User: The target is a YlbF family regulator from Caldilineaceae.

Target sequence: MTTGRQNDSRRALQLVMRHCAALQRWQLSRLYREDAHFREICRHYAICVDMQNKYARDSHTLEARRFQAQYEDLMKSLMAEVLAMVVSTETGGNSDGAQGHSRHG

Starting nanobody, numbered sequentially along the chain: QVKLQQSGGGLVQPGGSLRLSCAASESIAGALSMGWYRQAPGNQRELVATIYGSGAILYADSVKGRFTISRDNAKNTVYLQMNNLEPGDTAVYYCNLFIRRSNGYTYEYWGQGTQVTVSS

Modelled complex:
């Protein structure tokens, strides 16, 4: 019944892609296929989105507002890491050399 | 190849504490991230906590305020301090590590798993 982690993974990538320029979508799709750490970041980003939305709906206490802010800060940190990975692949893809490949070893 | 050796699990009563350790066979100073996941019978493996190379930490909502992830680069070890344990925390706990090798590839490694059982 539930679609499981595969469906969550596709949703996770789509959430990350919404914060990126359209020109970066090819690089993000390639990273998603090739880099296990990028896949983990996407899954964790999706968790943060869900928790930020949860605490936004229930923000009647200072504690709930604090948790919402913490998830917002994490989302920013994870997106900064995503953008750094994209810049690295753009540099390598456009000129020479560098790759952000992932293998389960 | 990195080996992740886990220790520290066991049986504990509700409200108790345990500290899990995950020792890596190589330096973890350059790790992209290290984390803890857990899996109870019949369930999918779920995130517990991850610490990234930047120092940012993500906790699963169910463990926030009760669990603390930390690392000791000198001992190449990541820890999970688990306080105020509940029966719902019963699971096999796995540590993982992402590291980028000189060939440019990112590798994911998993520890062997440590049983944690919270029961009265």
């Amino acid at each position: 019944m539930t679609t499981g982690r595969q469906n969550d993974s596709r949703r996770a990538l789509q959430l990350v892609m919404r914060h990126c320029a359209a020109l970066q979508r090819w690089q993000l799709s390639r990273l998603y296929r090739e880099d296990a750490h990028f896949r983990e970041i996407c899954r964790h980003y999706a968790i943060c989105v869900d928790m930020q939305n949860k605490y936004a709906r229930d923000s009647h206490t200072l504690e709930a507002r604090r948790f919402q802010a913490q998830y917002e800060d994490l989302m920013k940190s994870l997106m900064a890491e995503v953008l750094a990975m994209v810049v690295s692949t753009e540099t390598g893809g456009n000129s020479d050399g560098a790759q952000g490949h992932s293998r389960h070893g | 190849q990195v080996k992740l050796q886990q220790s520290g699990g066991g049986l504990v009563q509700p409200g108790g504490s345990l500290r899990l350790s995950c020792a890596a066979s190589e330096s973890i100073a350059g790790a992209l991230s290290m984390g803890w996941y857990r899996q109870a019978p019949g369930n999918q493996r779920e995130l517990v906590a991850t610490i990234y190379g930047s120092g940012a930490i993500l906790y699963a909502d169910s463990v926030k305020g009760r669990f603390t992830i930390s690392r000791d680069n000198a001992k190449n070890t990541v820890y999970l301090q688990m306080n105020n344990l509940e029966p719902g925390d019963t699971a096999v706990y796995y540590c993982n590590l992402f590291i980028r090798r000189s060939n440019g590839y990112t590798y994911e490694y998993w520890g062997q798993g440590t049983q944690v059982t919270v029961s009265s």

Advisor: All structures and binding outcomes here are computed predictions rather than measurements.

User: The binder's Tyr52 hydrogen-bonds to target His44 and touches Leu78, while its Thr106 makes backbone bonds to target His101 and Ser102. Does Tyr52Met/Thr106Leu preserve, improve or reduce binding?

Advisor: Predicted binding is greatly reduced, with no reliable placement on the target. Methionine lacks tyrosine's ring and hydroxyl, which may matter, but either swap could be responsible.

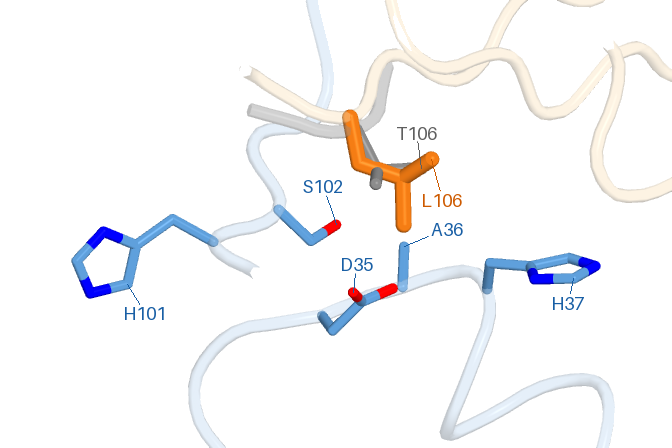
Thr106Leu overlaid on the earlier pose near target Asp35, His37 and His101, with the old side chain gray, the new one orange and target residues blue. Here and below, any dashes link polar atoms that lie close in one sampled model; the text goes by what most predictions agree on, which may be fewer bonds.

User: Leu32, in CDR1, rests against target His37. Tell me whether Leu32Ala binds better or worse than the starting template.

Advisor: Neither; predicted binding is about equal, so leucine stays. Alanine only grazes target His37 and Glu81, suggesting that leucine's bulk contributes little.

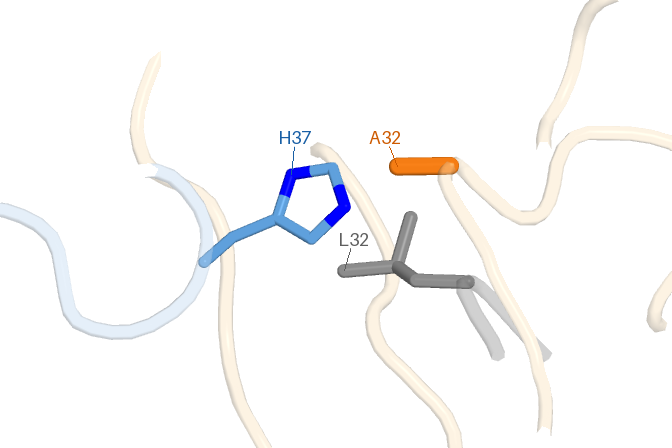
Leu32Ala beside target His37.

User: In CDR3, Phe98 lies against target Ala36, His37 and Glu40, and Gly104 has no lasting contact. Is Phe98His/Gly104Asp a good idea?

Advisor: Good idea: predicted affinity rises, and this becomes the template. His98 keeps those contacts and hydrogen-bonds to target Glu40, while the binder's Tyr37 loses its bond there. The binder's Thr106 also gains a bond to target Asp35. Asp104 makes no steady contact, so the polar ring is the likelier cause, though this step cannot separate them.

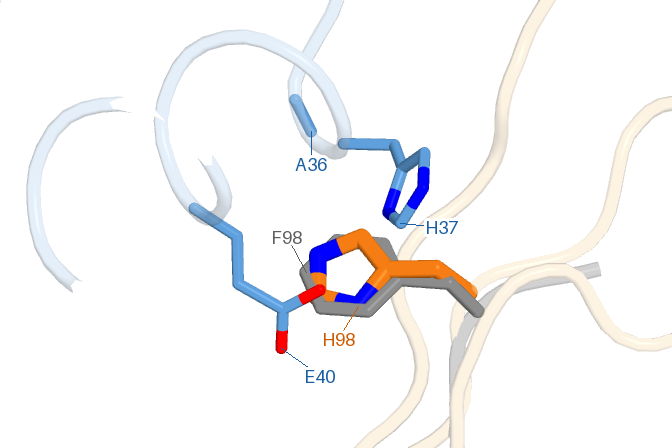
Phe98His among target Ala36, His37 and Glu40.

User: Thr106 now bonds to target Asp35 and touches His37. Is Thr106Asn predicted to bind more strongly?

Advisor: No, it appears comparable, and the template stands. Asparagine, also small and polar, makes both contacts. The hydrogen bond to target Glu40 passes from the binder's His98 back to its Tyr37.

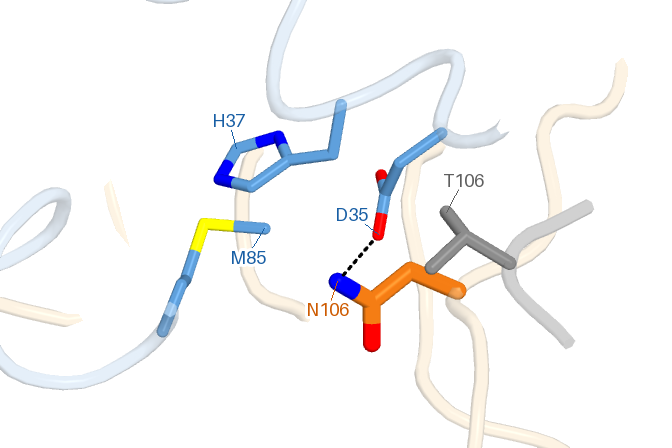
Thr106Asn near target Asp35, His37 and Met85.

User: In CDR2, Thr50 sits against target His44, and Tyr59 brushes target Tyr71. What happens with Thr50Asp/Tyr59Phe?

Advisor: Predicted binding decreases sharply. Asp50 hydrogen-bonds to target His44, but the binder shifts, Phe59 now grazes target His37, and His98 loses its bond to target Glu40. A negative charge near that glutamate may be unwelcome, though neither swap is isolated.

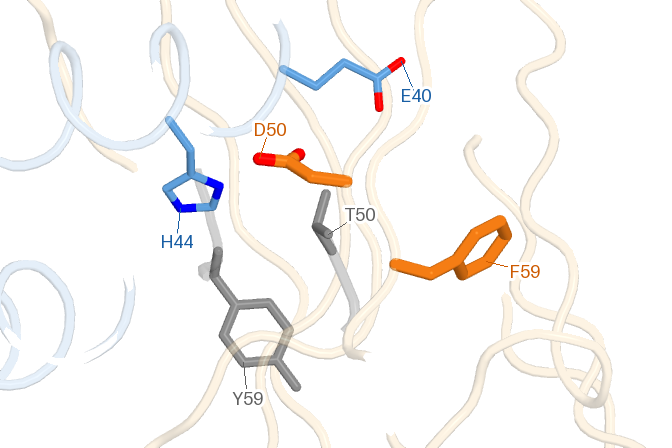
Thr50Asp/Tyr59Phe with target Glu40 and His44.

User: Ser33, in CDR1, hydrogen-bonds to target Glu40. Would Ser33Tyr be better or worse to order than the template?

Advisor: Much worse, by prediction, and no dependable binding arrangement emerges. Tyrosine keeps a hydroxyl but carries it on a long ring, probably too large for serine's space against the target helix.

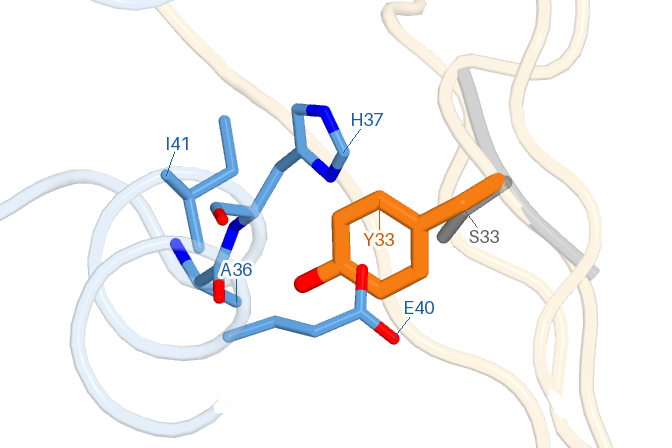
Ser33Tyr overlaid on the earlier pose by target His37, Glu40 and Ile41.

User: Leu58, in CDR2, nestles among target His44, Cys48, Tyr71 and Leu74, and its neighbor Tyr59 skims target Tyr71. Is binding preserved, improved or reduced after Leu58Pro/Tyr59Glu?

Advisor: Heavily reduced in the prediction, leaving the binder's position uncertain. Proline could both empty a largely hydrophobic patch and distort the binder's strand, but the added glutamate may share the blame.

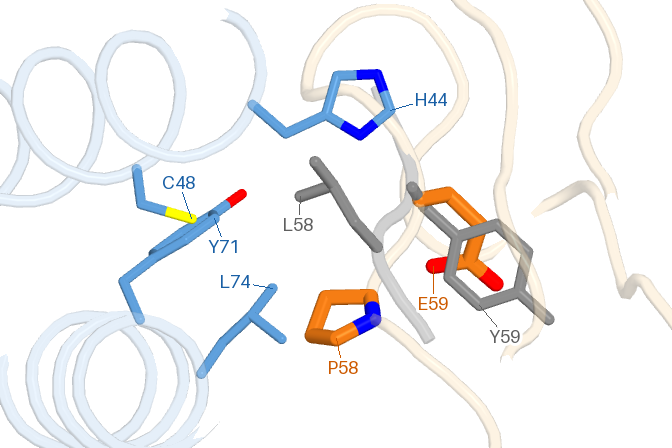
Leu58Pro/Tyr59Glu overlaid on the earlier pose near target His44, Cys48, Tyr71 and Leu74.

User: Ser33 bonds to target Glu40, and Ile57 lightly touches target Leu74. Does Ser33Arg/Ile57Ser leave binding better or worse?

Advisor: Far worse, as modelled, with no convincing complex. Arginine could in principle pair with the glutamate, but like tyrosine it probably overfills position 33. The effect of Ser57 cannot be separated.

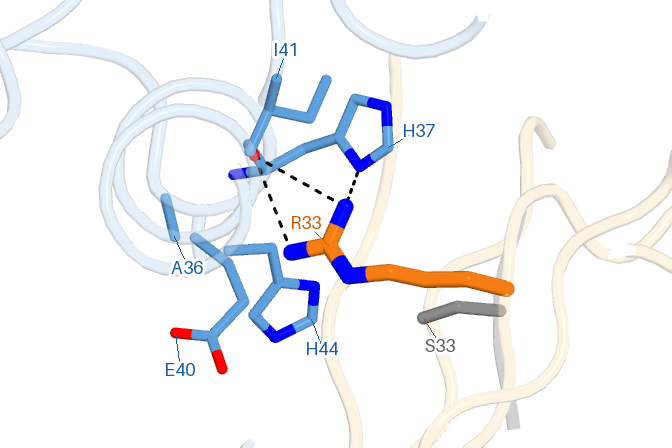
Ser33Arg near target His37, Glu40 and His44.

User: Leu32 contacts target His37, and Leu58 fills the patch around target Cys48. Leu32Arg/Leu58Val: good idea or bad?

Advisor: Bad idea; expected binding drops. Arg32 still meets target His37, but the binder moves, and Val58 keeps target His44 and Leu74 while losing Cys48 and Tyr71. Valine may be too short, although arginine could contribute too.

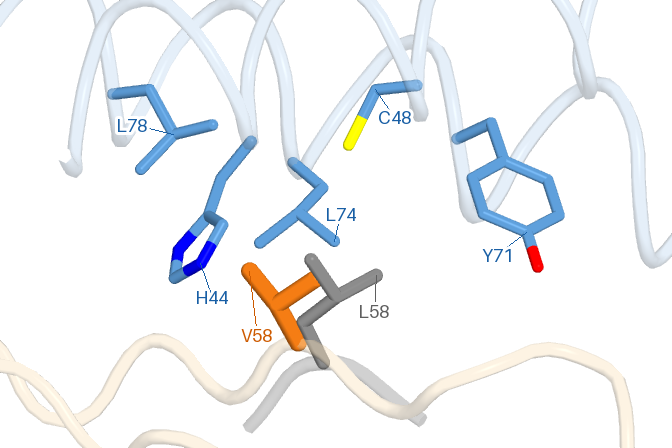
Leu58Val among target His44, Cys48, Tyr71 and Leu74.

User: Tyr52, in CDR2, bonds to target His44 and leans on His37 and Leu78. Should Tyr52Gly bind more strongly?

Advisor: No, it is predicted to bind far more weakly, without a trustworthy pose. This single swap removes both a hydrogen bond and a ring bridging two target helices, suggesting that the tyrosine is an anchor.

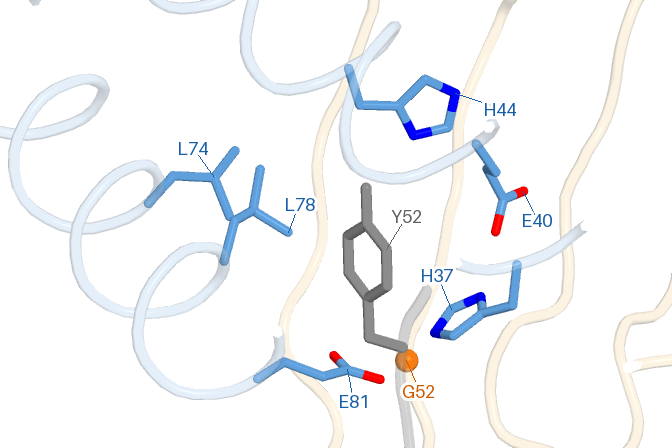
Tyr52Gly overlaid on the earlier pose near target His37, His44 and Leu78.

User: Ile57 grazes target Leu74, while His98 touches target Ala36 and His37 and bonds to Glu40. What does Ile57Thr/His98Arg do?

Advisor: Computed binding falls steeply, and the docking becomes unreliable. A long, flexible arginine may fit poorly where a compact ring sat, whatever its attraction to glutamate. Thr57 could also be involved.

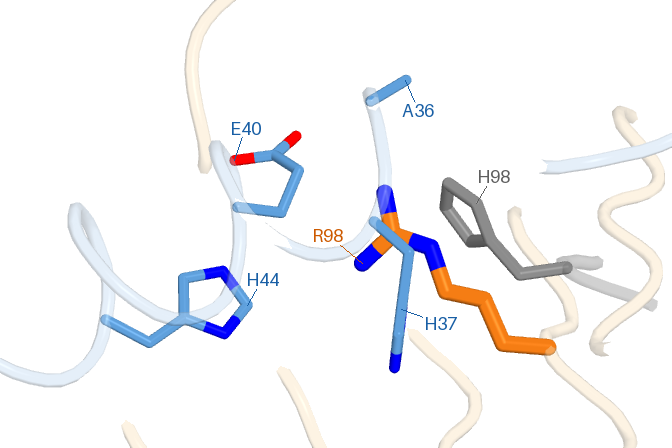
His98Arg near target Ala36, His37 and Glu40.

User: Leu32 still rests on target His37. With His98 and Asp104 in the template, is Leu32Ala better or worse?

Advisor: Better; predicted binding improves, and Ala32 joins the template. Alanine touches target His37, the binder's Tyr52 reaches target Leu74, and its Tyr105 meets target Glu34 and Asp35. The smaller residue may let the loops settle closer. This swap was neutral earlier, so its value seems to depend on the surrounding sequence.

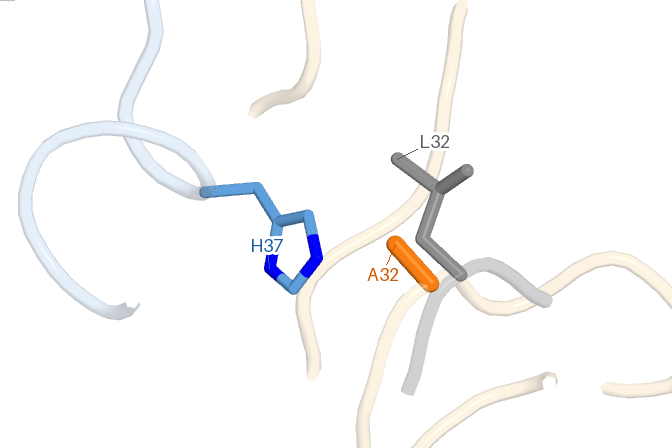
Leu32Ala next to target His37.

User: In CDR3, Asn103 has no stable contact, and Tyr107 lies on target His101. Is binding preserved, improved or reduced by Asn103Thr/Tyr107Trp?

Advisor: Preserved, according to the prediction, and the template is unchanged. Thr103 stays free, and Trp107 touches the same histidine, so the larger ring seems to add little. The binder's Glu108 loses a salt bridge to target Arg43 with no evident net cost.

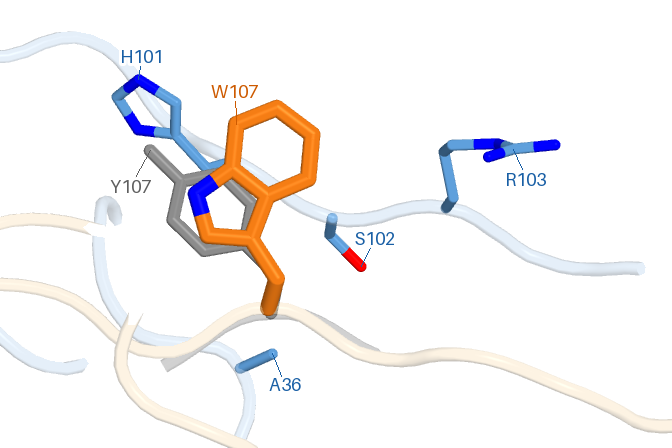
Tyr107Trp near target Ala36, His101, Ser102 and Arg103.

User: Leu58 contacts target His44, Cys48, Tyr71 and Leu74, and His98 bonds to target Glu40. Tell me how Leu58Phe/His98Phe compares.

Advisor: Its predicted binding is much worse. The binder slips, with Phe58 gaining target Ile47 but losing His44 and Tyr71. Phe98 keeps its packing but cannot bond to target Glu40. Crowding at 58 and the missing bond at 98 are both plausible causes.

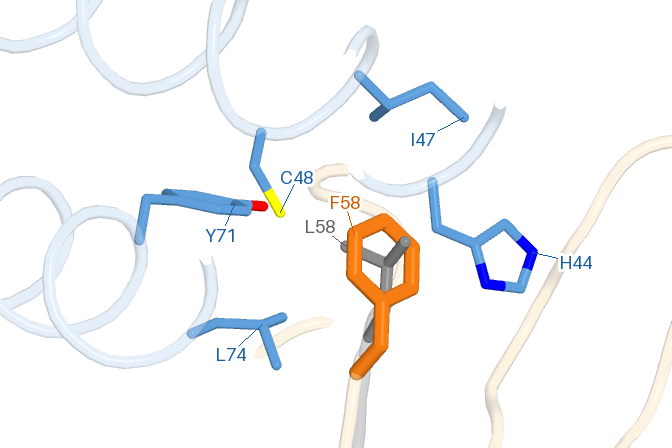
Leu58Phe among target His44, Ile47, Cys48, Tyr71 and Leu74.

User: His98 combines that Glu40 bond with packing on target Ala36, His37 and Glu40. Is His98Asn a good idea?

Advisor: Bad idea; modelled binding drops a long way. Asparagine retains the bond but loses the packing, the pose changes, and the binder's Tyr105 leaves target Asp35. A hydrogen bond alone is apparently insufficient, and the ring's shape probably matters too.

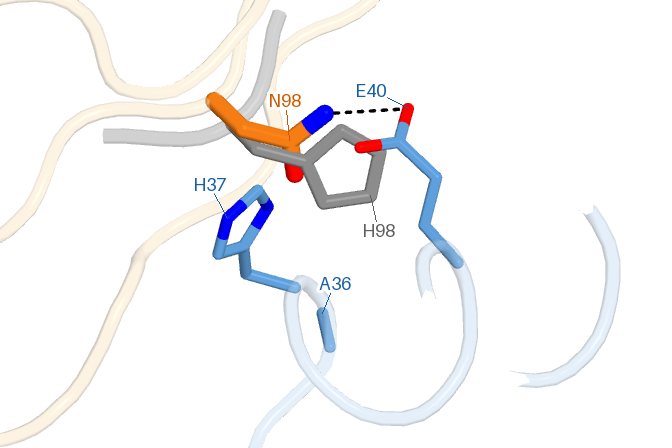
His98Asn beside target Ala36, His37 and Glu40.

User: Asp104 just brushes target Asp35, while Thr106 hydrogen-bonds to target Asp35 and the backbone of Ala36 and His37. Is Asp104Gly/Thr106Asn predicted to bind more strongly?

Advisor: Yes, it appears stronger and becomes the template. Gly104 still only skims target Asp35. Asn106 keeps the Asp35 and Ala36 bonds and packs against Asp35 and His37, while the binder's Tyr105 reaches target Leu31. Thr106Asn alone was neutral on an earlier template, so removing a negative charge near Asp35 may help, but the credit belongs to the pair.

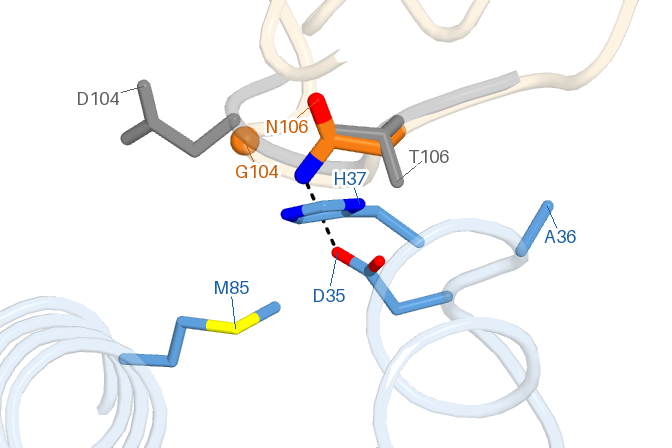
Asp104Gly/Thr106Asn near target Asp35, Ala36 and His37.

User: His98 bonds to target Glu40, and Tyr105 covers target Leu31, Glu34 and Asp35. What happens with His98Phe/Tyr105Arg?

Advisor: Binding is expected to decrease. Phe98 packs as before without the bond, and Arg105 finds no steady partner despite the acidic residues nearby. The binder's Asn106 also loses some contact with target Asp35. Both swaps give up interactions, so either could explain the decline.

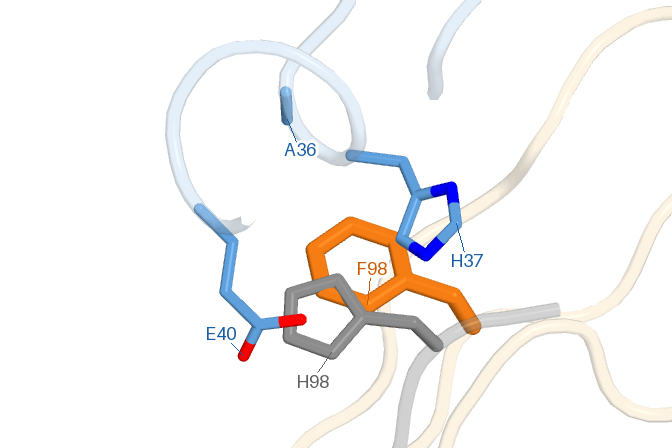
His98Phe with target Ala36, His37 and Glu40.

User: Ala32 touches target His37. Would Ala32Leu be better or worse to order than the template?

Advisor: Worse; predicted binding drops. Leucine still touches target His37, but the binder's Tyr52 loses that residue, and its Tyr105 loses target Leu31 and Glu34. This supports the inference that, with the present CDR3, a small residue lets the loops sit closer.

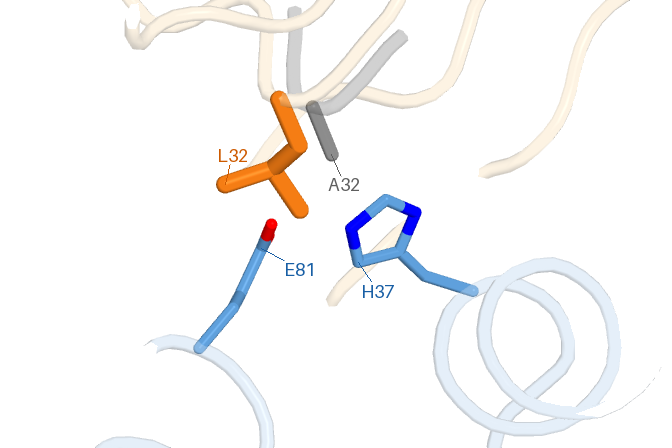
Ala32Leu near target His37 and Glu81.

User: Tyr105 lies across target Leu31, Glu34 and Asp35. Does Tyr105Trp preserve, improve or reduce binding?

Advisor: Predicted binding is preserved, and tyrosine stays. Tryptophan keeps those contacts and adds target Arg30 and Thr89. Either aromatic seems to suit this surface, and the contacts don't explain why the wider reach brings no gain.

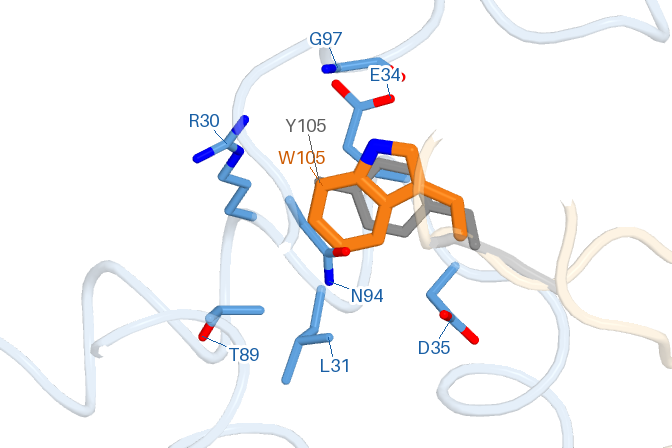
Tyr105Trp near target Arg30, Leu31, Glu34, Asp35 and Thr89.

User: Which design is best overall, and what does this target want from a binder?

Advisor: The best is the template from Asp104Gly/Thr106Asn, which differs from the start by Leu32Ala/Phe98His/Thr106Asn. It has a confidently modelled interface and is predicted to bind far better than the start.

Final sequence: QVKLQQSGGGLVQPGGSLRLSCAASESIAGAASMGWYRQAPGNQRELVATIYGSGAILYADSVKGRFTISRDNAKNTVYLQMNNLEPGDTAVYYCNLHIRRSNGYNYEYWGQGTQVTVSS

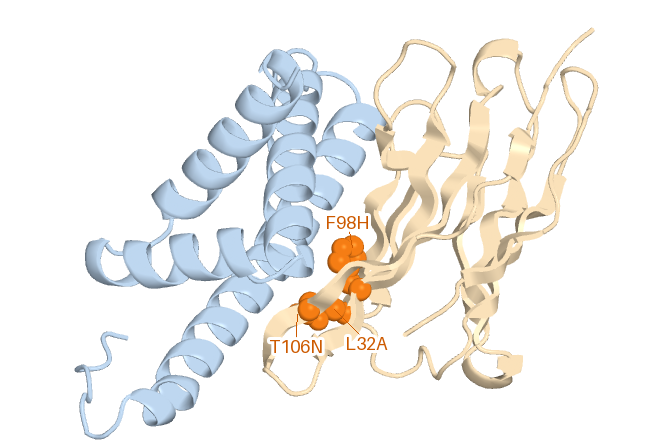
The final complex, with the target pale blue, the binder pale orange and side chains that differ from the start as orange spheres.

The predictions favor a close fit along the target helix carrying His37, Glu40 and His44. On the binder, that means a small Ala32, a small polar Ser33, and at 98 a histidine, whose ring both packs and bonds to target Glu40. Tyr52 bridges target His44 and Leu78, and a medium-sized hydrophobic Leu58 fits between target Cys48, Tyr71 and Leu74.

Around target Asp35, they favor an aromatic at binder position 105 and a small polar residue at 106, best seen as Asn106 alongside Gly104. The framework adds contacts that no swap tests: Tyr37 and Leu47 on target His44, Asp61 with target Lys54 and Tyr55, and Lys64 with target Gln70.

The predictions disfavor bulk at 32 or 33 and loss of the ring at 52 or 98. Less certainly, because these swaps come in pairs, they also disfavor resizing Leu58, placing an aspartate at 50, or adding arginines simply because the target surface is acidic.